A minibinder for ribosomal protein S18-alanine N-acetyltransferase

The surface covered by this binder ran from an exposed helix, where hydrophobic side chains lay among polar and charged ones, across aromatic loops to a group of strands. It belonged to the ribosomal protein S18-alanine N-acetyltransferase of Lapidilactobacillus. All structures were predicted, and effects on binding were calculated from them, not measured.

The target sequence was: MLNKFKSFFQPTVKEKVSVDQFNAADLDHQGVTYQLRRLRSADLDQLMAIQRDVYQGQAPWNRLVFLNEVNKRDRHLYVGLFTPADELIGFIGAWYNDLELHITNVAIRQRWQNSGLGKQLMLFMINQARQANCSIVTLEAKVSNAQAQHLYHQLGFVDRKIKKNYYTADHEDAVSMALLLVD

The 71-residue starting binder was: HKTYAEHLAEFKAAYATMTAQEFSDYLVRVSEEVLGPVDDFDEGIPPEDIEFVEALKVGIDLLLELIPPPV

The two are predicted to dock like this:
């Protein structure tokens, strides 16, 4: 009697998380095909301009911060939203680990705000968290930013706690929010 | 010729004593003095500046602890 031993190959090489390999994707929205692309150092001038447009001429994160963040390939994802004319009009950024994806930035140029593009960036990043097998997506928002909080609640985020004086330049509190990812 | 550890100790000392704005301005100034205008941390860095850049990356991560995300 011959017993054939079946060898189940256990993965001996940890597969790199697909989020680390993200480069580009199309985003169809209201009849326009935008492109989502991983941000690079060449995008920094336009990225800094978006900050000044969104934050009343200020740039909360300086050029060095963004340079460092966009150059991190592992466990970090910074993605720009580009028009068909190749204009950078928004971005979203996050770090993640085996449990959590934390959204650090989301911004849309004022001209394109209130068109649903902010929601699309959030949905994209939530999907990236699912692909990375995260259990939770987290963020902070200013307690005064009712519009952003409303969007996040519509996406299923819930309030966790108040972080006192989190925005030290503005002397403003943050609400910490989380989205539990269920199978 | 400072080592990575010497650069990092200077950045940590500044981090411990400066406000967020002061530390931000400090890192920008020292980066410009050593590297000039910075377009990339991974390409075109002279060998003598590699330890500075690696320490600067850690200094920037410290700055992130002092400034909130824009969201």

The binder's third helix and a loop carrying F41 lay against the target's helix around V65 and N68. Its proline-rich tail ran past the target's W61, Y166 and Y167 to reach the strands.

The first mutant, D61N in the third helix, left the calculation about indifferent. Aspartate had hydrogen-bonded to the target's N68 and formed a salt bridge with K72, but sat near negatively charged E69. Asparagine hydrogen-bonded to N68 and K72, so lost attraction and relieved repulsion may have cancelled. The starting design remained the current lead.

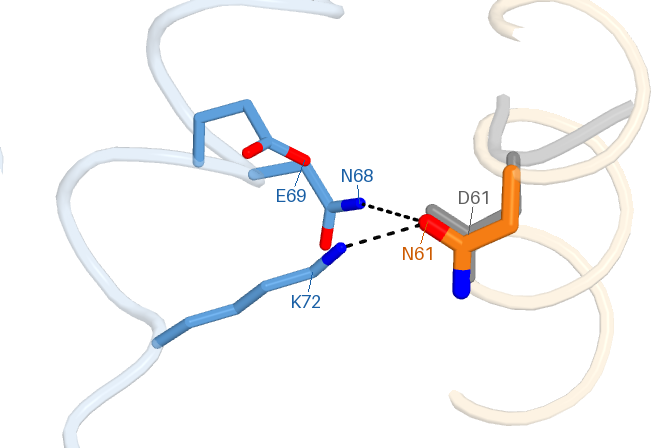
D61N is shown with the old side chain in gray, the new one in orange, and target residues N68, E69 and K72 in blue. Each close-up shows one of several predicted models, with close polar atoms joined by dashes; a bond that most other predictions lack is treated as absent in the text.

I60L and L64M, made together in the same helix, were strongly favored by the calculation. Position 60 still met the target's L64, V65 and N68, and position 64 its W61, V65 and E69. Among shifts elsewhere, the binder's L63 reached target V65, and F41 gained a backbone hydrogen bond to target N71. The helix may have seated better, though neither replacement could be credited alone. Both were carried forward.

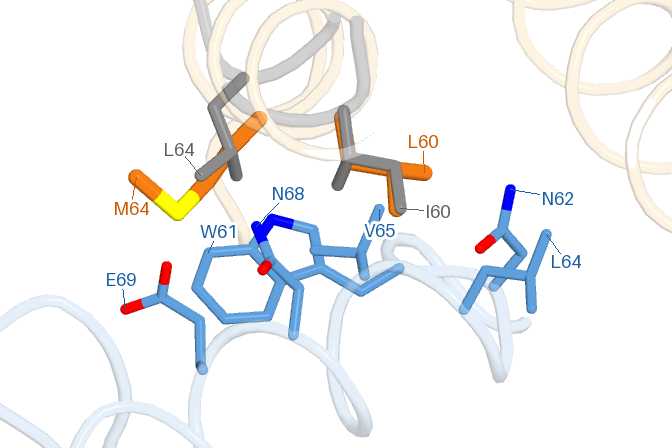
I60L and L64M are shown with target residues W61, N62, L64, V65, N68 and E69.

V71I, at the tail's tip, was disfavored. Valine had nestled against the target's V106, L139 and Y152. Isoleucine reached I103 but lost L139 and a backbone hydrogen bond to Y152, suggesting little room for extra bulk.

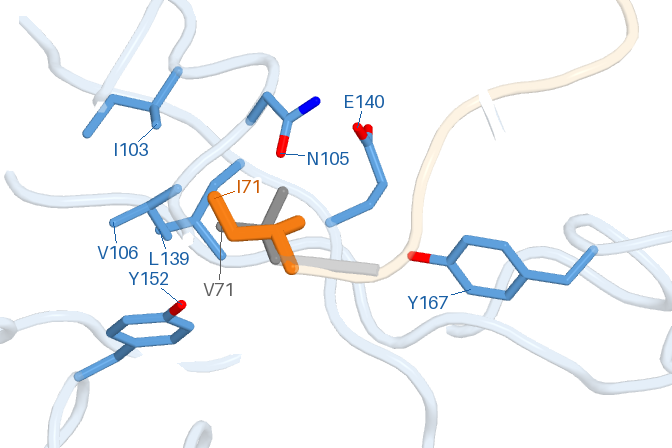
V71I is shown amid target residues including I103, V106, L139 and Y152.

The loop replacement F41L was also disfavored. Leucine preserved the contacts with the target's L67, N68 and N71, while the binder's V28 parted from target N62. The local contacts did not explain the result, though an aromatic ring may cover this patch more fully.

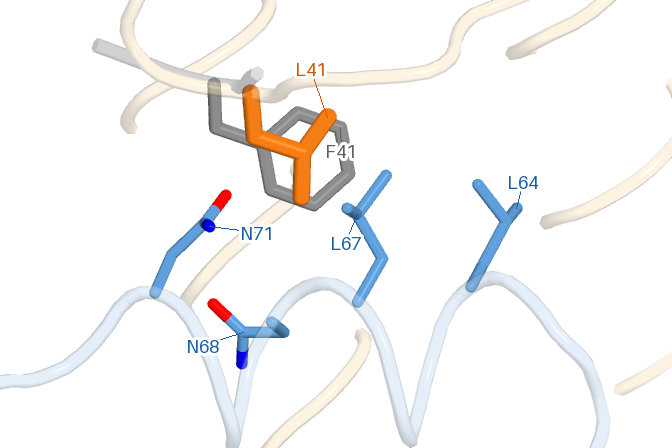
F41L is shown with target residues L64, L67, N68 and N71.

With F41Q, the calculation strongly disfavored the mutant. Glutamine held none of phenylalanine's contacts, and the neighboring V38 and D39 let go of the target's L67 and S41, respectively. A hydrophobic side chain here appeared to anchor the whole loop.

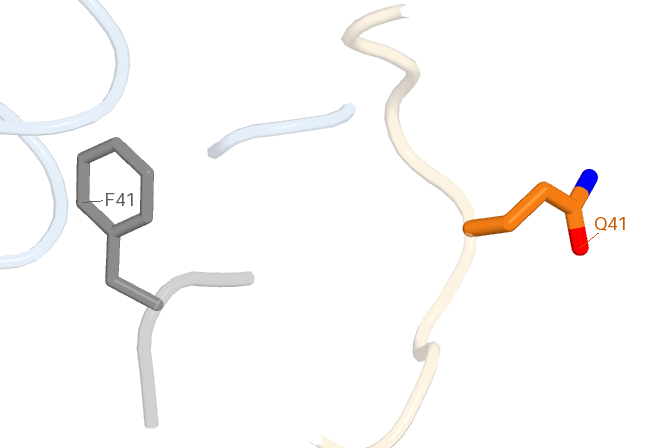
F41Q is shown with the old binder laid onto the new pose.

P68G in the tail was disfavored. Proline had rested against the target's Y166 and Y167, which glycine only grazed, and the binder's P69 moved to those tyrosines from target P60 and W61. Proline probably supplied both a nonpolar face and the stiffness to keep the tail aligned.

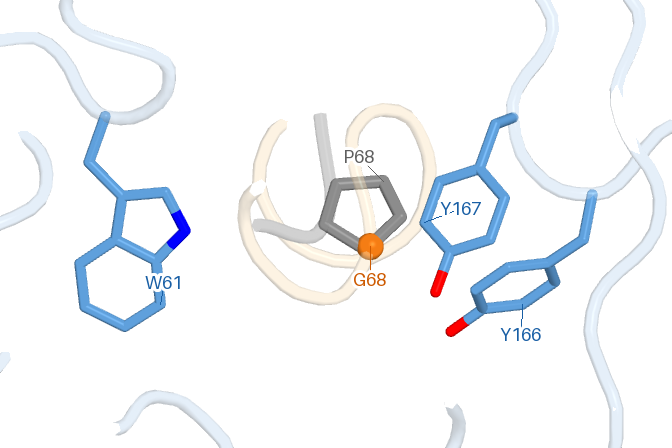
P68G is shown beside target residues W61, Y166 and Y167.

L66W, at the end of the third helix, proved heavily disfavored. Leucine had only brushed the target's T168, and tryptophan found no lasting partner. Backbone hydrogen bonds to target W61 and N71 disappeared elsewhere, so the large ring may have disturbed the interface indirectly.

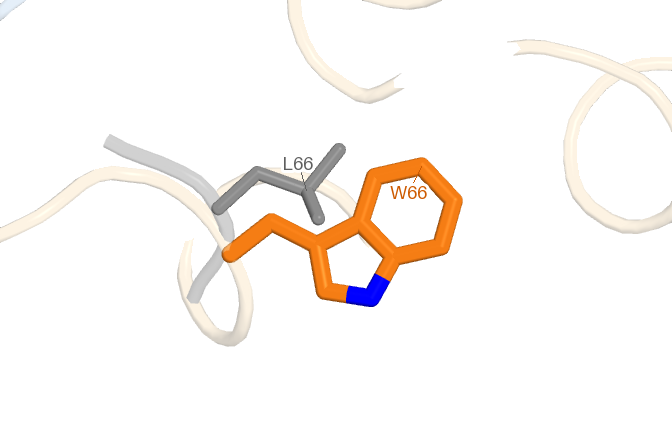
L66W is shown in close-up on the binder.

Pairing K57I with the reversion M64L gave a strongly disfavored mutant. Within the third helix, position 57 largely withdrew from the target's N68, and positions 60 and 64 both lost its V65. Looser contact between the helices was a plausible cause, but the replacements' effects could not be separated.

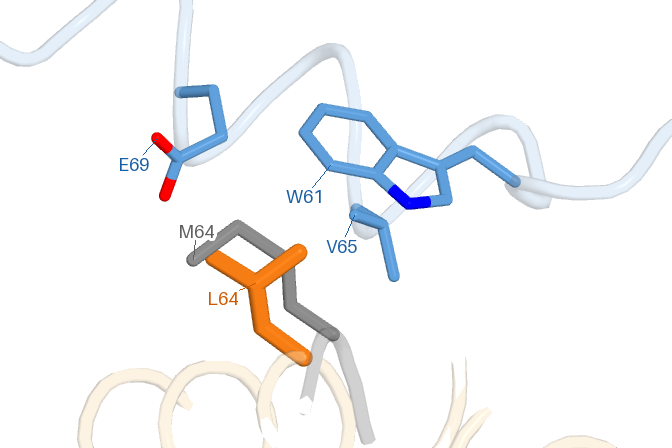
M64L is shown with target residues W61, V65 and E69.

F41S was sharply disfavored by the calculation. The binder shifted on the target, and serine met target N3 in place of phenylalanine's partners L67, N68 and N71. As with glutamine, a polar side chain seemed unable to hold the loop down.

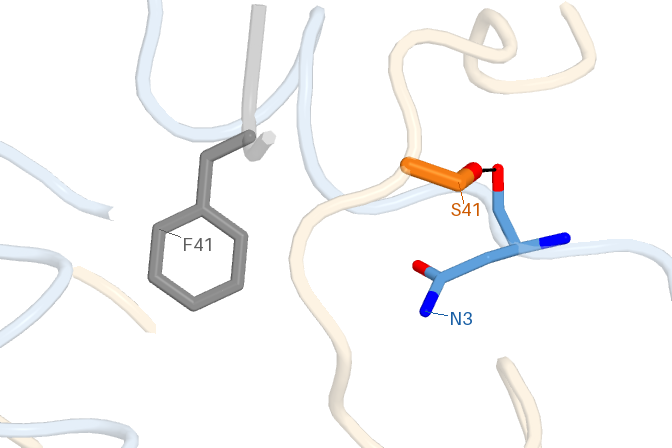
F41S is shown with target residue N3 and the old binder laid onto the new pose.

M64A, on its own, was favored by the calculation and joined the current lead. Alanine gave up methionine's contacts with the target's V65 and E69, yet stayed against W61 and gained a backbone hydrogen bond to it. A small side chain perhaps let the backbone approach the tryptophan more closely.

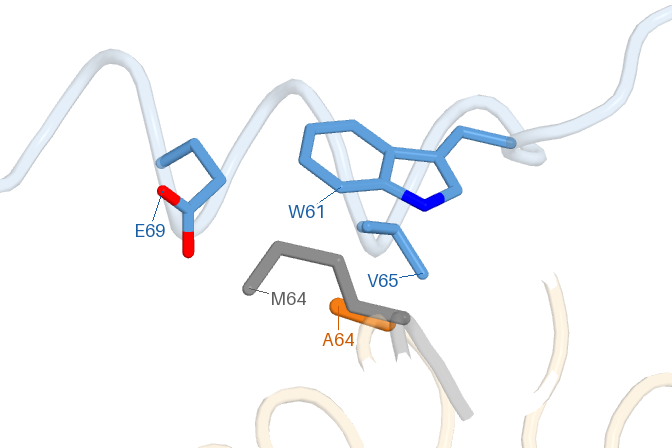
M64A is shown with target residues W61, V65 and E69.

V38L and D39S, combined in the loop, were disfavored. Position 38 traded the target's L67 for R63, while position 39 lost its salt bridge with R63 and its backbone hydrogen bond to target S41. The binder's D40 took over the salt bridge, apparently without making up the losses. Either replacement could have been responsible.

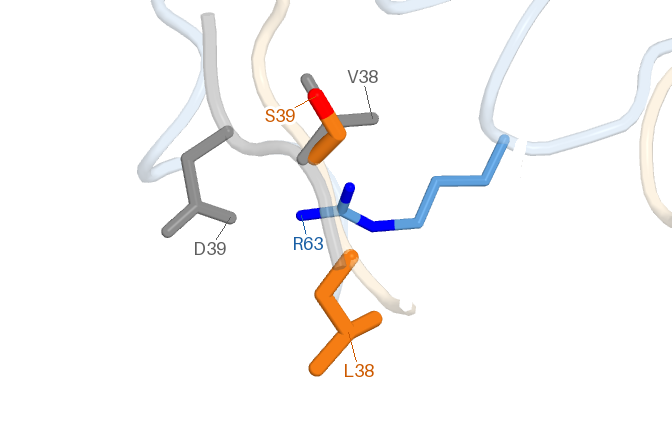
V38L and D39S are shown with target residue R63 and the old binder laid onto the new pose.

D42E in the loop and L60F in the third helix together gave a disfavored mutant. Glutamate settled against the target's N71, which aspartate had scarcely reached, and phenylalanine kept leucine's partners, target L64, V65 and N68. These contacts neither explained the outcome nor singled out a replacement.

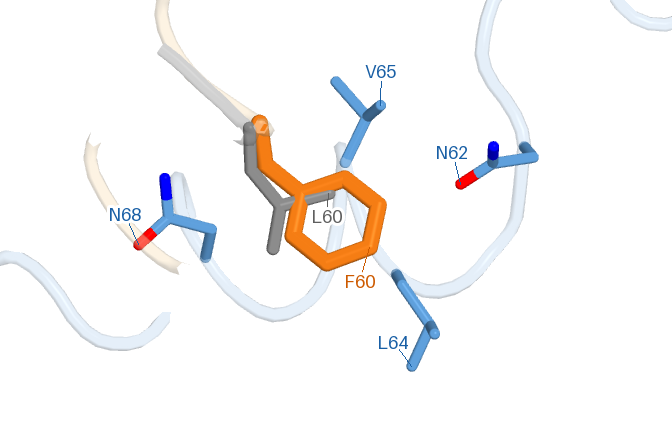
L60F is shown with target residues N62, L64, V65 and N68.

L27H, in the second helix, was disfavored too. Leucine had only skimmed the target's L64, and histidine made no persistent contact. Contacts with target L67, N68 and N105 were lost elsewhere, perhaps because a polar ring upset the binder's own packing.

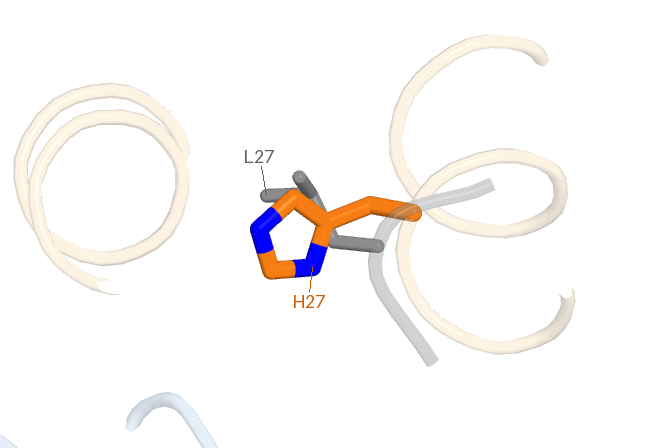
L27H is shown in close-up on the binder.

For I67F, at the start of the tail, the calculation favored the mutant, which became the current lead. Phenylalanine kept the backbone hydrogen bond to the target's W61 but left its P60, while the binder's V71 gained a hydrogen bond between its backbone and that of target E140. The ring found no new partner, so any benefit probably came from repositioning the tail.

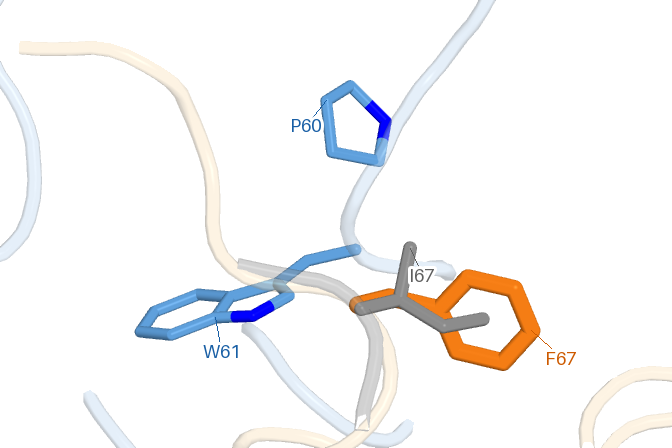
I67F is shown with target residues P60 and W61.

V28Y in the second helix, with K57N in the third, was strongly disfavored. Tyrosine pressed on the target's N62 and L64, which valine had hardly reached, and asparagine retained lysine's contacts with target N68. Meanwhile, the binder's D39 lost target S41, and F41 lost target N68 and N71. The loop may have been displaced, though neither replacement was tested alone.

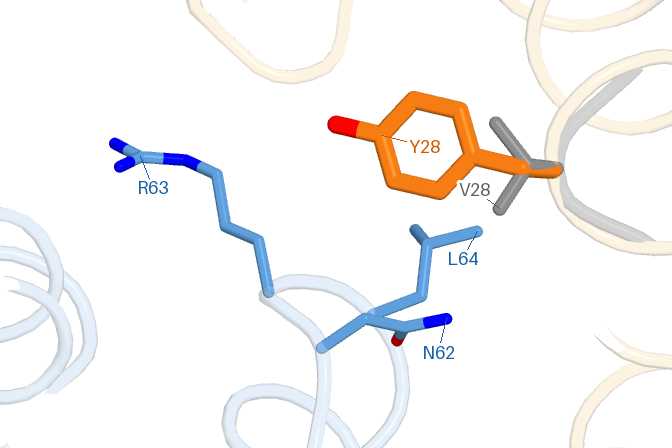
V28Y is shown with target residues N62, R63 and L64.

The best design overall carried I60L, L64A and I67F relative to the start. The calculation strongly favored it over the starting binder, and its interface was predicted with confidence.

Its sequence was: HKTYAEHLAEFKAAYATMTAQEFSDYLVRVSEEVLGPVDDFDEGIPPEDIEFVEALKVGLDLLAELFPPPV

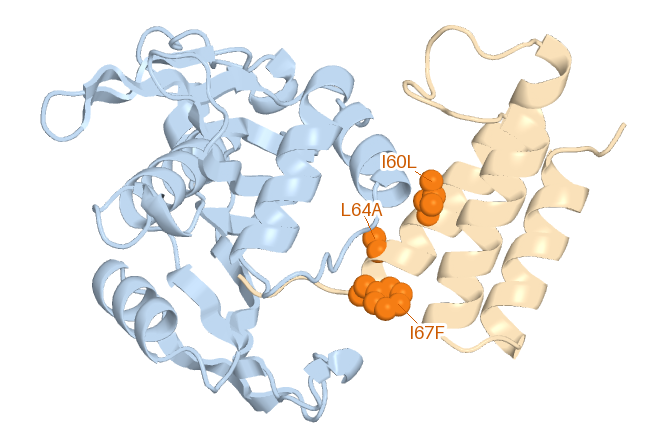
The final complex is shown with the target in pale blue, the binder in pale orange, and side chains that differ from the start as orange spheres.

Taken together, the predictions favored a binder that held this target in three places. In the loop, they preferred phenylalanine at 41 against target L67 and N68, beside V38 and an acidic D39 facing target R63. In the third helix, they favored L60 against target L64 and N68, though it never changed alone, and a small alanine at 64 beside target W61. Position 61 accepted aspartate or asparagine. In the tail, they favored F67, a rigid P68 on target Y166 and Y167, and a compact V71 against the strands, linked by the untested P69 and P70. They argued against polar side chains at 41, histidine at 27, glycine at 68, and extra bulk at 66 or 71.